Scientist: The target is a PepSY domain-containing protein from Alphaproteobacteria: MTRILALALALALPATAFASSDDYGLTTERMTEIRTKLTAEGYEVRKIEMEDGMIEAYVLKDGQRLEIYLDAALNVVRTKVDD

The starting nanobody, numbered sequentially along its chain, is: EVQLLESGGGLVQAGDSLRLSCAASGRTFHIAAMGWFRQAPGKEREFVAAILWSSGSTYYADSVKGRFTISRDNAKNTVYLQMNSLKPEDTAIYYCAAEDPFEPDDDDPDGPKIYWGQGTQVTVSS

Modelled complex:
């Protein structure tokens, strides 16, 4: 499956316990929702995690790496170009 | 293992409607979302529509909002894509996709497993 065209409808579930509080605010259902929403907006979702009490999505669009920060209602609060 | 069986594609005129179906079979208990992507000649595969299995929430690409409707039949593990007001630019191979977040993806073990159908051709002539 090519990563370029396979905009997954899916959650990126963290495989490890040492990344954070291990997604204590991110259920499988919620991660599916976030991934699907961002995919519909044209992003390729690479990873979703909790960072400092916010949902952080690492995405690709038009060849550029971005970090999208969402609040608990899934409103985009900030978008940052990722180096 | 999940198998996806697509149907409903064909050749139609601009302004016509088509309805695509995709039935999931096999180990479907953990499917969290199903949806459709499409790929036109010379272009990258793009998102069309998706439905979350648990909540029923729907998502659409901007290019199809208002014209396409995704729906589901939970008893049959089947999703449908009603495509109205078809345009020549809708011509593509349409792929069904299903997500299992409880299986690791081969290319990204932290990512969910995505199953793909074989694709069904939709051709819209002017």
């Amino acid at each position: 499956m090519t990563r370029i065209l396979a905009l997954a409808l899916a959650l990126a579930l963290p495989a490890t316990a040492f990344a954070s509080s291990d997604d204590y605010g991110l259920t499988t259902e919620r991660m599916t929702e976030i991934r699907t929403k961002l995919t519909a907006e044209g992003y390729e979702v690479r990873k979703i995690e909790m960072e400092d009490g916010m949902i952080e999505a690492y995405v690709l669009k038009d060849g550029q790496r971005l970090e999208i920060y969402l609040d608990a209602a899934l409103n985009v609060v900030r978008t940052k170009v990722d180096d | 293992e999940v198998q996806l069986l697509e149907s409903g594609g064909g050749l139609v005129q601009a302004g016509d409607s088509l309805r695509l179906s995709c039935a999931a079979s096999g180990r479907t208990f953990h499917i969290a979302a199903m949806g459709w992507f499409r790929q036109a000649p010379g272009k990258e595969r793009e998102f069309v529509a998706a439905i979350l299995w648990s909540s029923g929430s729907t998502y659409y690409a901007d290019s199809v909002k208002g014209r396409f409707t995704i729906s589901r039949d939970n008893a049959k593990n089947t999703v449908y894509l009603q495509m109205n007001s078809l345009k020549p630019e809708d011509t593509a191979i349409y792929y069904c996709a299903a997500e299992d977040p409880f299986e690791p993806d081969d290319d990204d073990p932290d990512g969910p497993k995505i199953y793909w159908g074989q694709g069904t051709q939709v051709t819209v002539s002017s």

Colleague: All structures and binding changes here are computed predictions, not observations.

Scientist: In the first round, could P112M in the binder's CDR3 boost binding?

Colleague: No, it is predicted to reduce binding. Methionine frees the backbone that proline restrains, but neither version docks convincingly, so contacts offer no explanation.

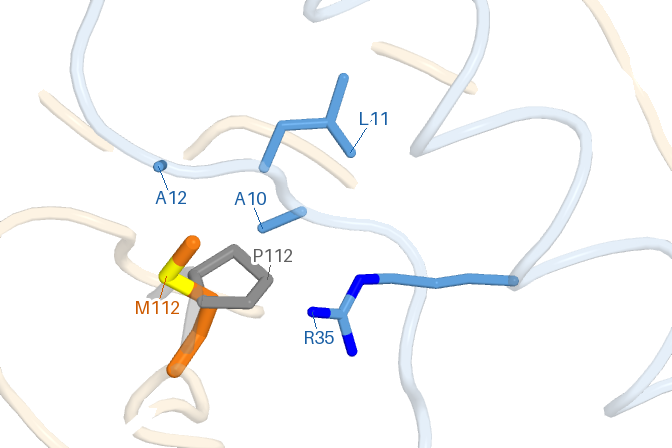
P112M near target A10, L11, A12 and R35, with the old side chain gray, the new one orange and target residues blue. Only one of the repeated predictions is pictured each time, with dashes for its possible hydrogen bonds; some don't hold up in repeat predictions, and the text doesn't count them.

Scientist: Does a variant with S54A and Y59H in CDR2 and D107E in CDR3 bind more tightly?

Colleague: No, predicted binding is weaker. The docking stays uncertain, and the three effects cannot be separated.

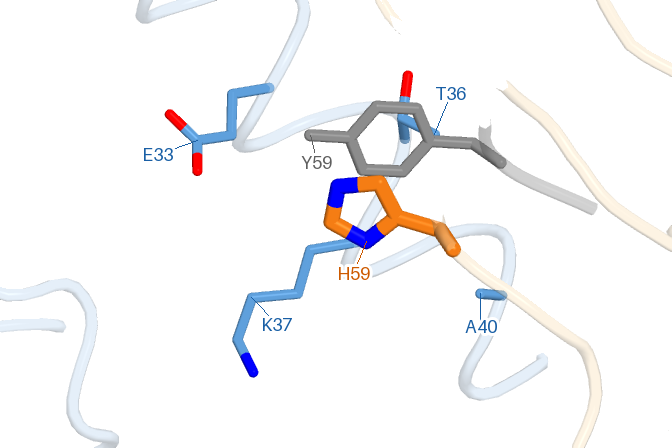
Y59H near target E33, T36, K37 and A40.

Scientist: Do D107N, D110G and P112I, all in CDR3, compromise binding?

Colleague: Yes, they are predicted to. The loop sheds two negative charges and a proline, but there is no reliable pose to interpret.

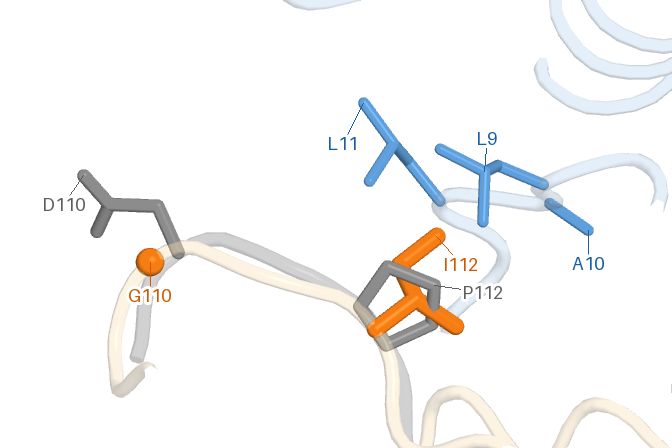
P112I and D110G near target L9, A10 and L11, with the old binder overlaid on the new pose.

Scientist: Does A32G, in CDR1, retain less affinity?

Colleague: No, predicted affinity is about the same. Removing the methyl group leaves the pose unresolved.

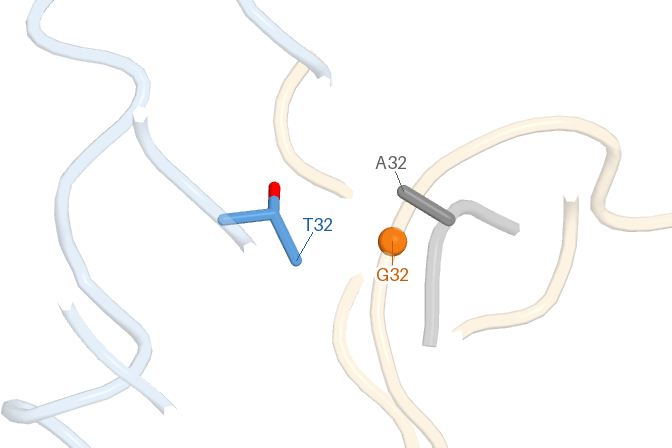
A32G near target T32.

Scientist: Could F102L in CDR3 boost binding?

Colleague: No, predicted binding stays level. A branched hydrophobic side chain replaces an aromatic one, and neither gives a dependable pose.

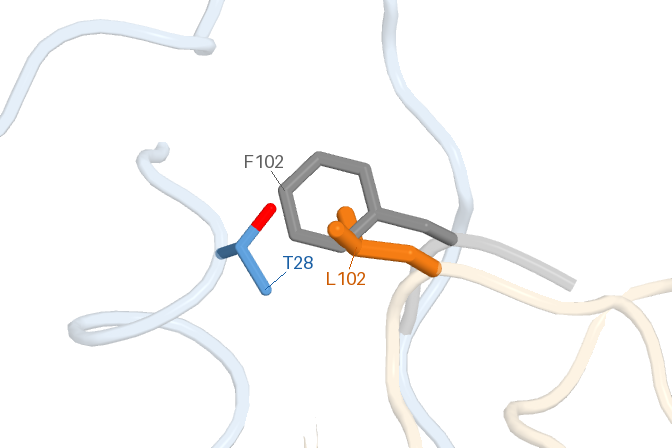
F102L near target T28.

Scientist: Does the CDR1 variant F29S bind more tightly?

Colleague: No, predicted binding is essentially unchanged. The serine finds no consistent target contact, and the starting design remains the incumbent.

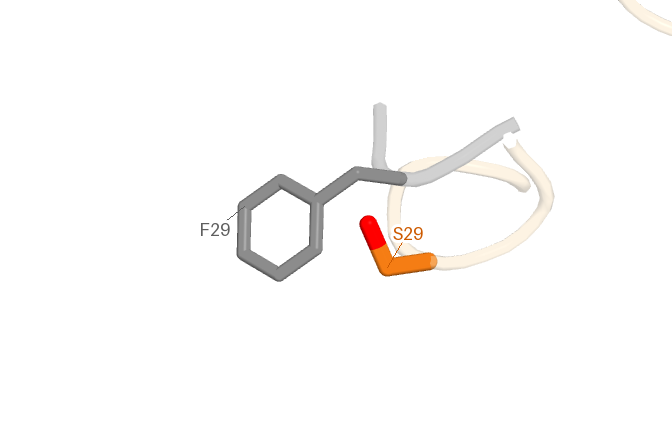
F29S, with no target residue close enough to draw.

Scientist: Do F102L, P109Y and G111V together in CDR3 compromise binding?

Colleague: No, they bring a large predicted improvement, and all three carry forward. A credible pose emerges: binder V111 rests against target R46, L102 grazes target T28, and Y109 has no stable contact. Valine may stiffen the loop while giving arginine's long side chain a surface to lie on. F102L alone was neutral, but neither of the other mutations is isolated.

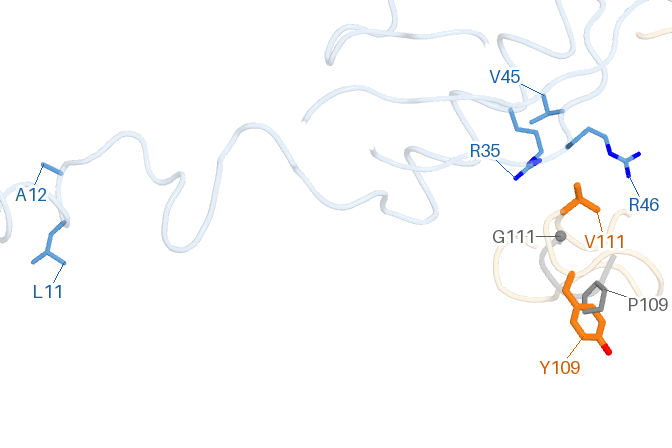
G111V and P109Y near target R35, V45 and R46.

Scientist: On this new incumbent, does A32G leave less affinity?

Colleague: No, predicted affinity rises, and the mutation is kept. Alanine pressed against target T32, whereas glycine only brushes it. The pose shifts, and binder I31 gains contact with target E29. Losing the methyl may let CDR1 settle better, so a previously neutral mutation can help in a new background.

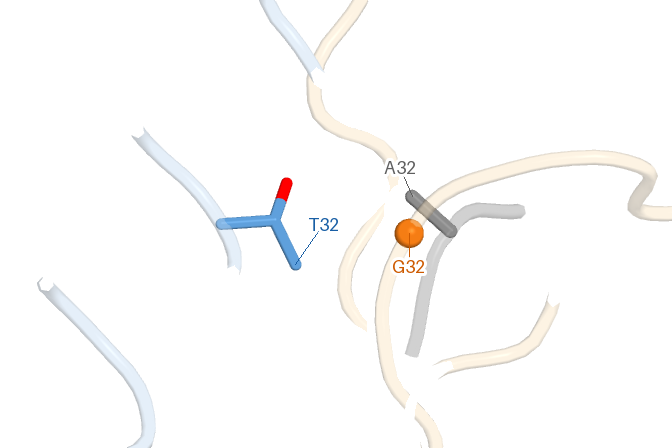
A32G near target T32, with the old binder overlaid on the new pose.

Scientist: Could L52N and Y59E in CDR2, with L102Q in CDR3, boost binding?

Colleague: No, predicted binding drops sharply and the pose becomes unreliable. Binder L52 covered target T32, E33 and T36, Y59 lay on T36 and K37, and L102 skimmed T28. Polar replacements probably suit this packing poorly, though no single one can be blamed.

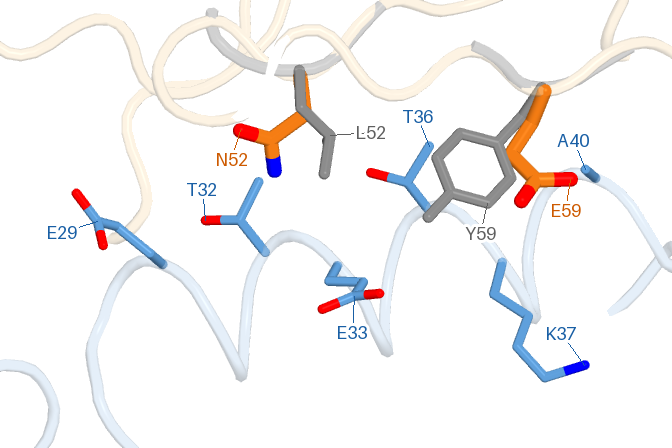
L52N and Y59E near target T32, E33, T36 and K37, with the variant overlaid on the earlier pose.

Scientist: With I31Y and A33L in CDR1 and L52I in CDR2, is binding tighter?

Colleague: No, it is predicted to be far weaker, with no trustworthy pose. Binder I31 sat against target E29, while A33 lightly touched T32 and T36, both also covered by L52. Added bulk and altered branching may crowd the target helix.

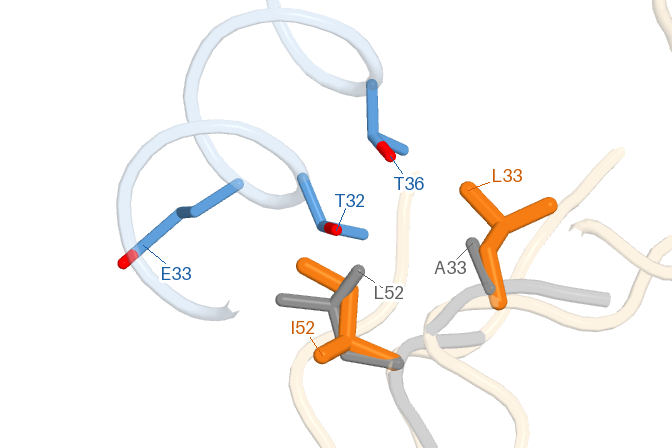
L52I and A33L near target T32, E33 and T36.

Scientist: Does L52V compromise binding?

Colleague: No, it is a predicted improvement and joins the incumbent. Valine gives up target T32 but keeps E33 and T36, and binder S55, S57 and Y59 all gain hydrogen bonds to E33. The shorter side chain plausibly lets those hydroxyls reach the carboxylate.

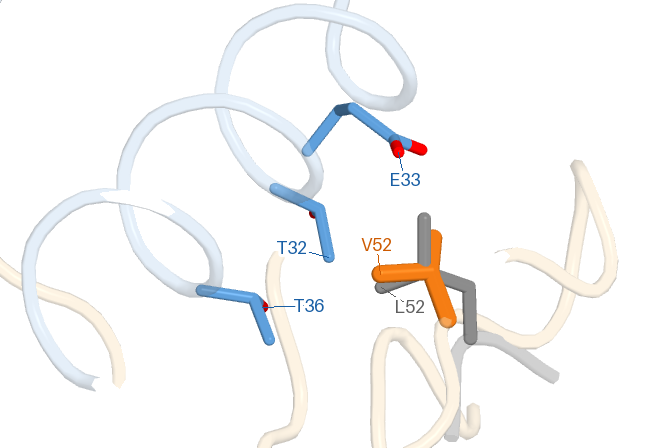
L52V near target T32, E33 and T36.

Scientist: Does P101Y, in CDR3, retain less affinity?

Colleague: Yes, much less, by prediction. Proline nestled against target T28; tyrosine only glances off T28 and T32, and the pose moves. The compact ring probably supplies both fit and loop shape.

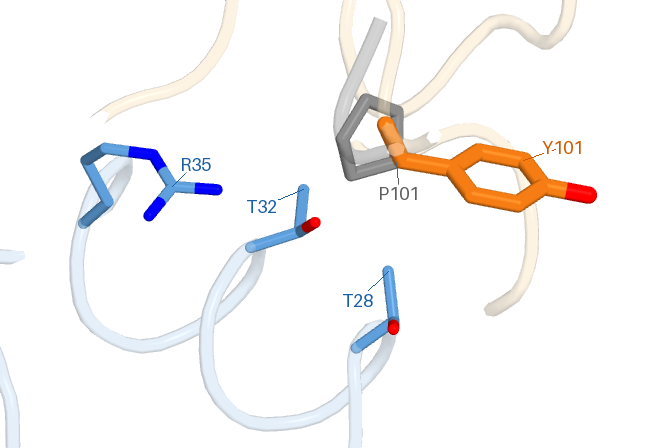
P101Y near target T28, T32 and R35.

Scientist: Could V52A, S54T and D110E boost binding?

Colleague: No, they are predicted to reduce it greatly. Binder A52 loses target T36 and scarcely reaches E33, while T54 keeps serine's contact with E29. D110 lay against target K47, but E110 merely skims A12, L13, R46 and K47. The pose shifts, and binder Y59 stops packing against E33. Both CDR2 and CDR3 appear to loosen, so the cause is unresolved.

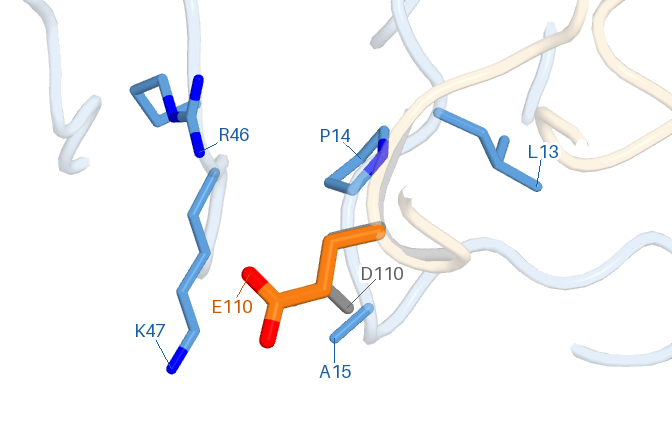
D110E near target L13, R46 and K47, with the old binder overlaid on the new pose.

Scientist: Does the reversion L102F bind more tightly?

Colleague: No, predicted binding is essentially unchanged, so leucine stays. Phenylalanine makes fuller contact with target T28 in a shifted pose, yet gains nothing. That suggests the earlier CDR3 gain came from P109Y, G111V or both.

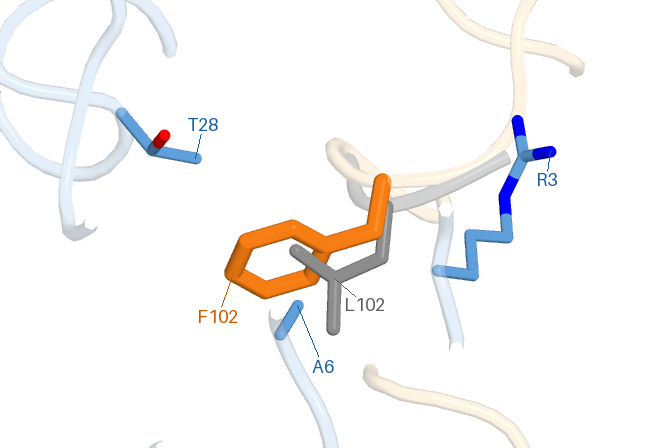
L102F near target R3, A6 and T28, with the old binder overlaid on the new pose.

Scientist: Do G32V, V52Y and Y59L compromise binding?

Colleague: Yes, severely in the prediction, and no reliable pose remains. Binder G32 grazed target T32, V52 fitted against E33 and T36, and Y59 spanned E33, T36, K37 and A40. Two small residues grow, and leucine cannot make tyrosine's hydrogen bond to E33; any of these could contribute.

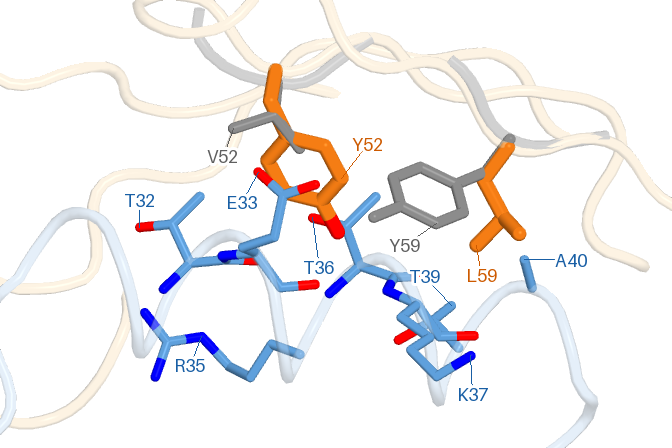
V52Y and Y59L near target E33, T36, K37 and A40, with the variant overlaid on the earlier pose.

Scientist: Does Y59F retain less affinity?

Colleague: Yes, predicted affinity falls. The ring still lies on target T36, K37 and A40, but both the hydrogen bond and the packing with E33 disappear. The pose shifts, and binder framework residue F37 loses target T39. The hydroxyl appears to help hold the binder in position.

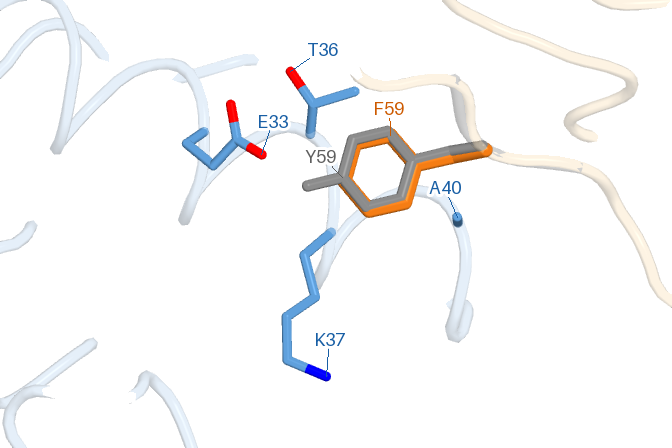
Y59F near target E33, T36, K37 and A40, with the old binder overlaid on the new pose.

Scientist: Could V52T boost binding?

Colleague: No, it is predicted to reduce binding. Threonine, similar in shape to valine, still packs against target E33 and adds a hydrogen bond to it, but loses T36. With three binder hydroxyls already serving E33, another may be worth less than the nonpolar contact.

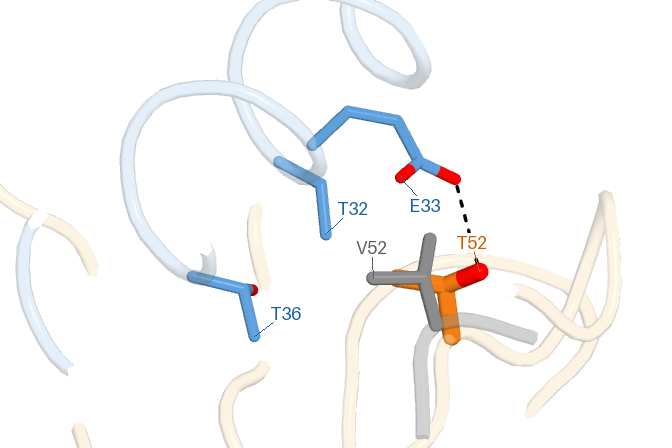
V52T near target T32, E33 and T36.

Scientist: Does S55N, in CDR2, bind more tightly?

Colleague: No, predicted binding is about the same, and serine stays. The pose adjusts and asparagine preserves the hydrogen bond to target E33, so either donor seems adequate.

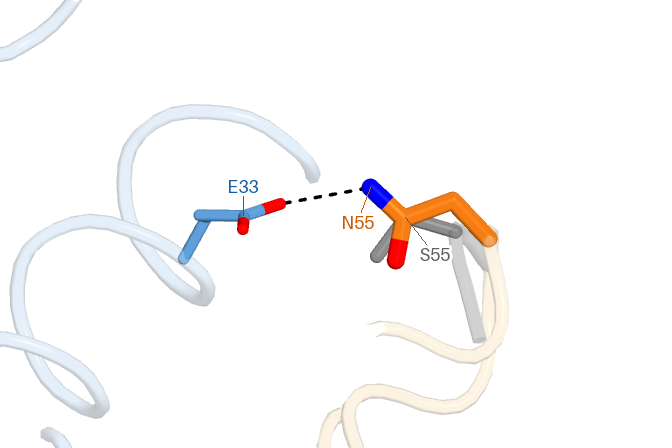
S55N near target E33, with the old binder overlaid on the new pose.

Scientist: Does G32Q compromise binding?

Colleague: Yes, the predicted loss is large. Where glycine only brushed target T32, glutamine presses on T28 and T32. The pose shifts, binder E99 loses its hydrogen bond to T32, and V111 leaves target R46. The added bulk seems to displace more useful CDR3 contacts.

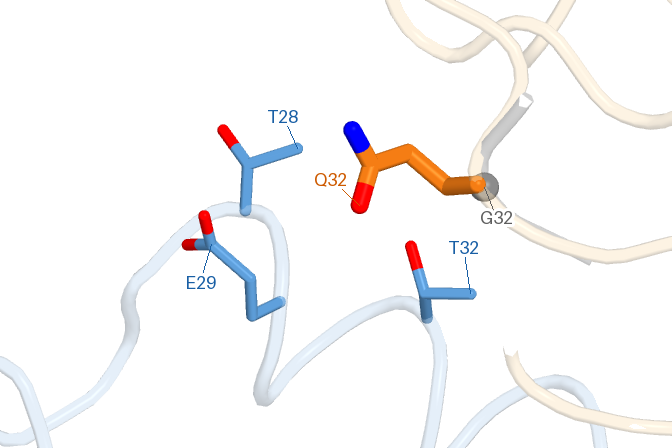
G32Q near target T28, E29 and T32, with the old binder overlaid on the new pose.

Scientist: Which design comes out best overall?

Colleague: The one carrying A32G, L52V, F102L, P109Y and G111V. It is predicted to bind far better than the start, with moderate confidence in its interface.

Its sequence is: EVQLLESGGGLVQAGDSLRLSCAASGRTFHIGAMGWFRQAPGKEREFVAAIVWSSGSTYYADSVKGRFTISRDNAKNTVYLQMNSLKPEDTAIYYCAAEDPLEPDDDDYDVPKIYWGQGTQVTVSS

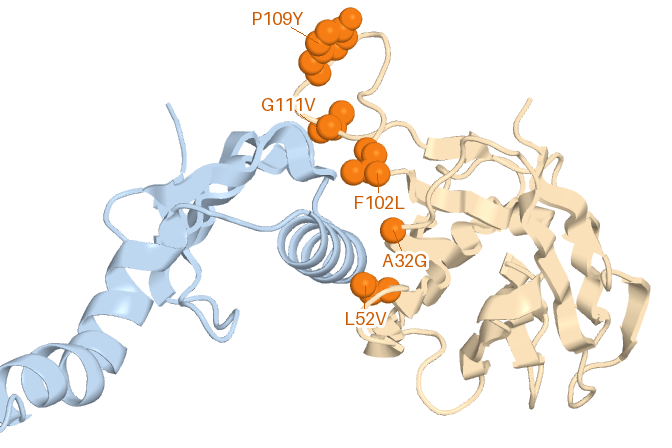
The final complex, with the target pale blue, the binder pale orange and side chains differing from the start as orange spheres.

Scientist: What does this target want from a binder?

Colleague: The predictions favor a close fit along its helix, with hydrogen-bond donors around target E33. Binder S55, S57 and Y59 supply them, and asparagine also serves at 55. Position 59 favors tyrosine, whose ring covers target T36, K37 and A40. Position 52 favors small, nonpolar valine, position 32 glycine and position 101 proline, while 102 accepts leucine or phenylalanine.

In CDR3, binder E99 hydrogen-bonds to target T32 and forms a salt bridge with R35, against which P112 packs. At the target's strand, binder D108 pairs with R46, V111 lies against R46, and D110 meets K47. Binder S54 contacts target E29, and framework F37 and F47 cover target T39, with F47 also reaching A40. These contacts suggest keeping acidic and hydrophobic partners in place, though most are not tested individually.

The predictions argue against bulk at binder positions 32 and 101, a polar residue at 52 and removal of the hydroxyl at 59. An added contact is unlikely to help if it costs the ones that position the binder.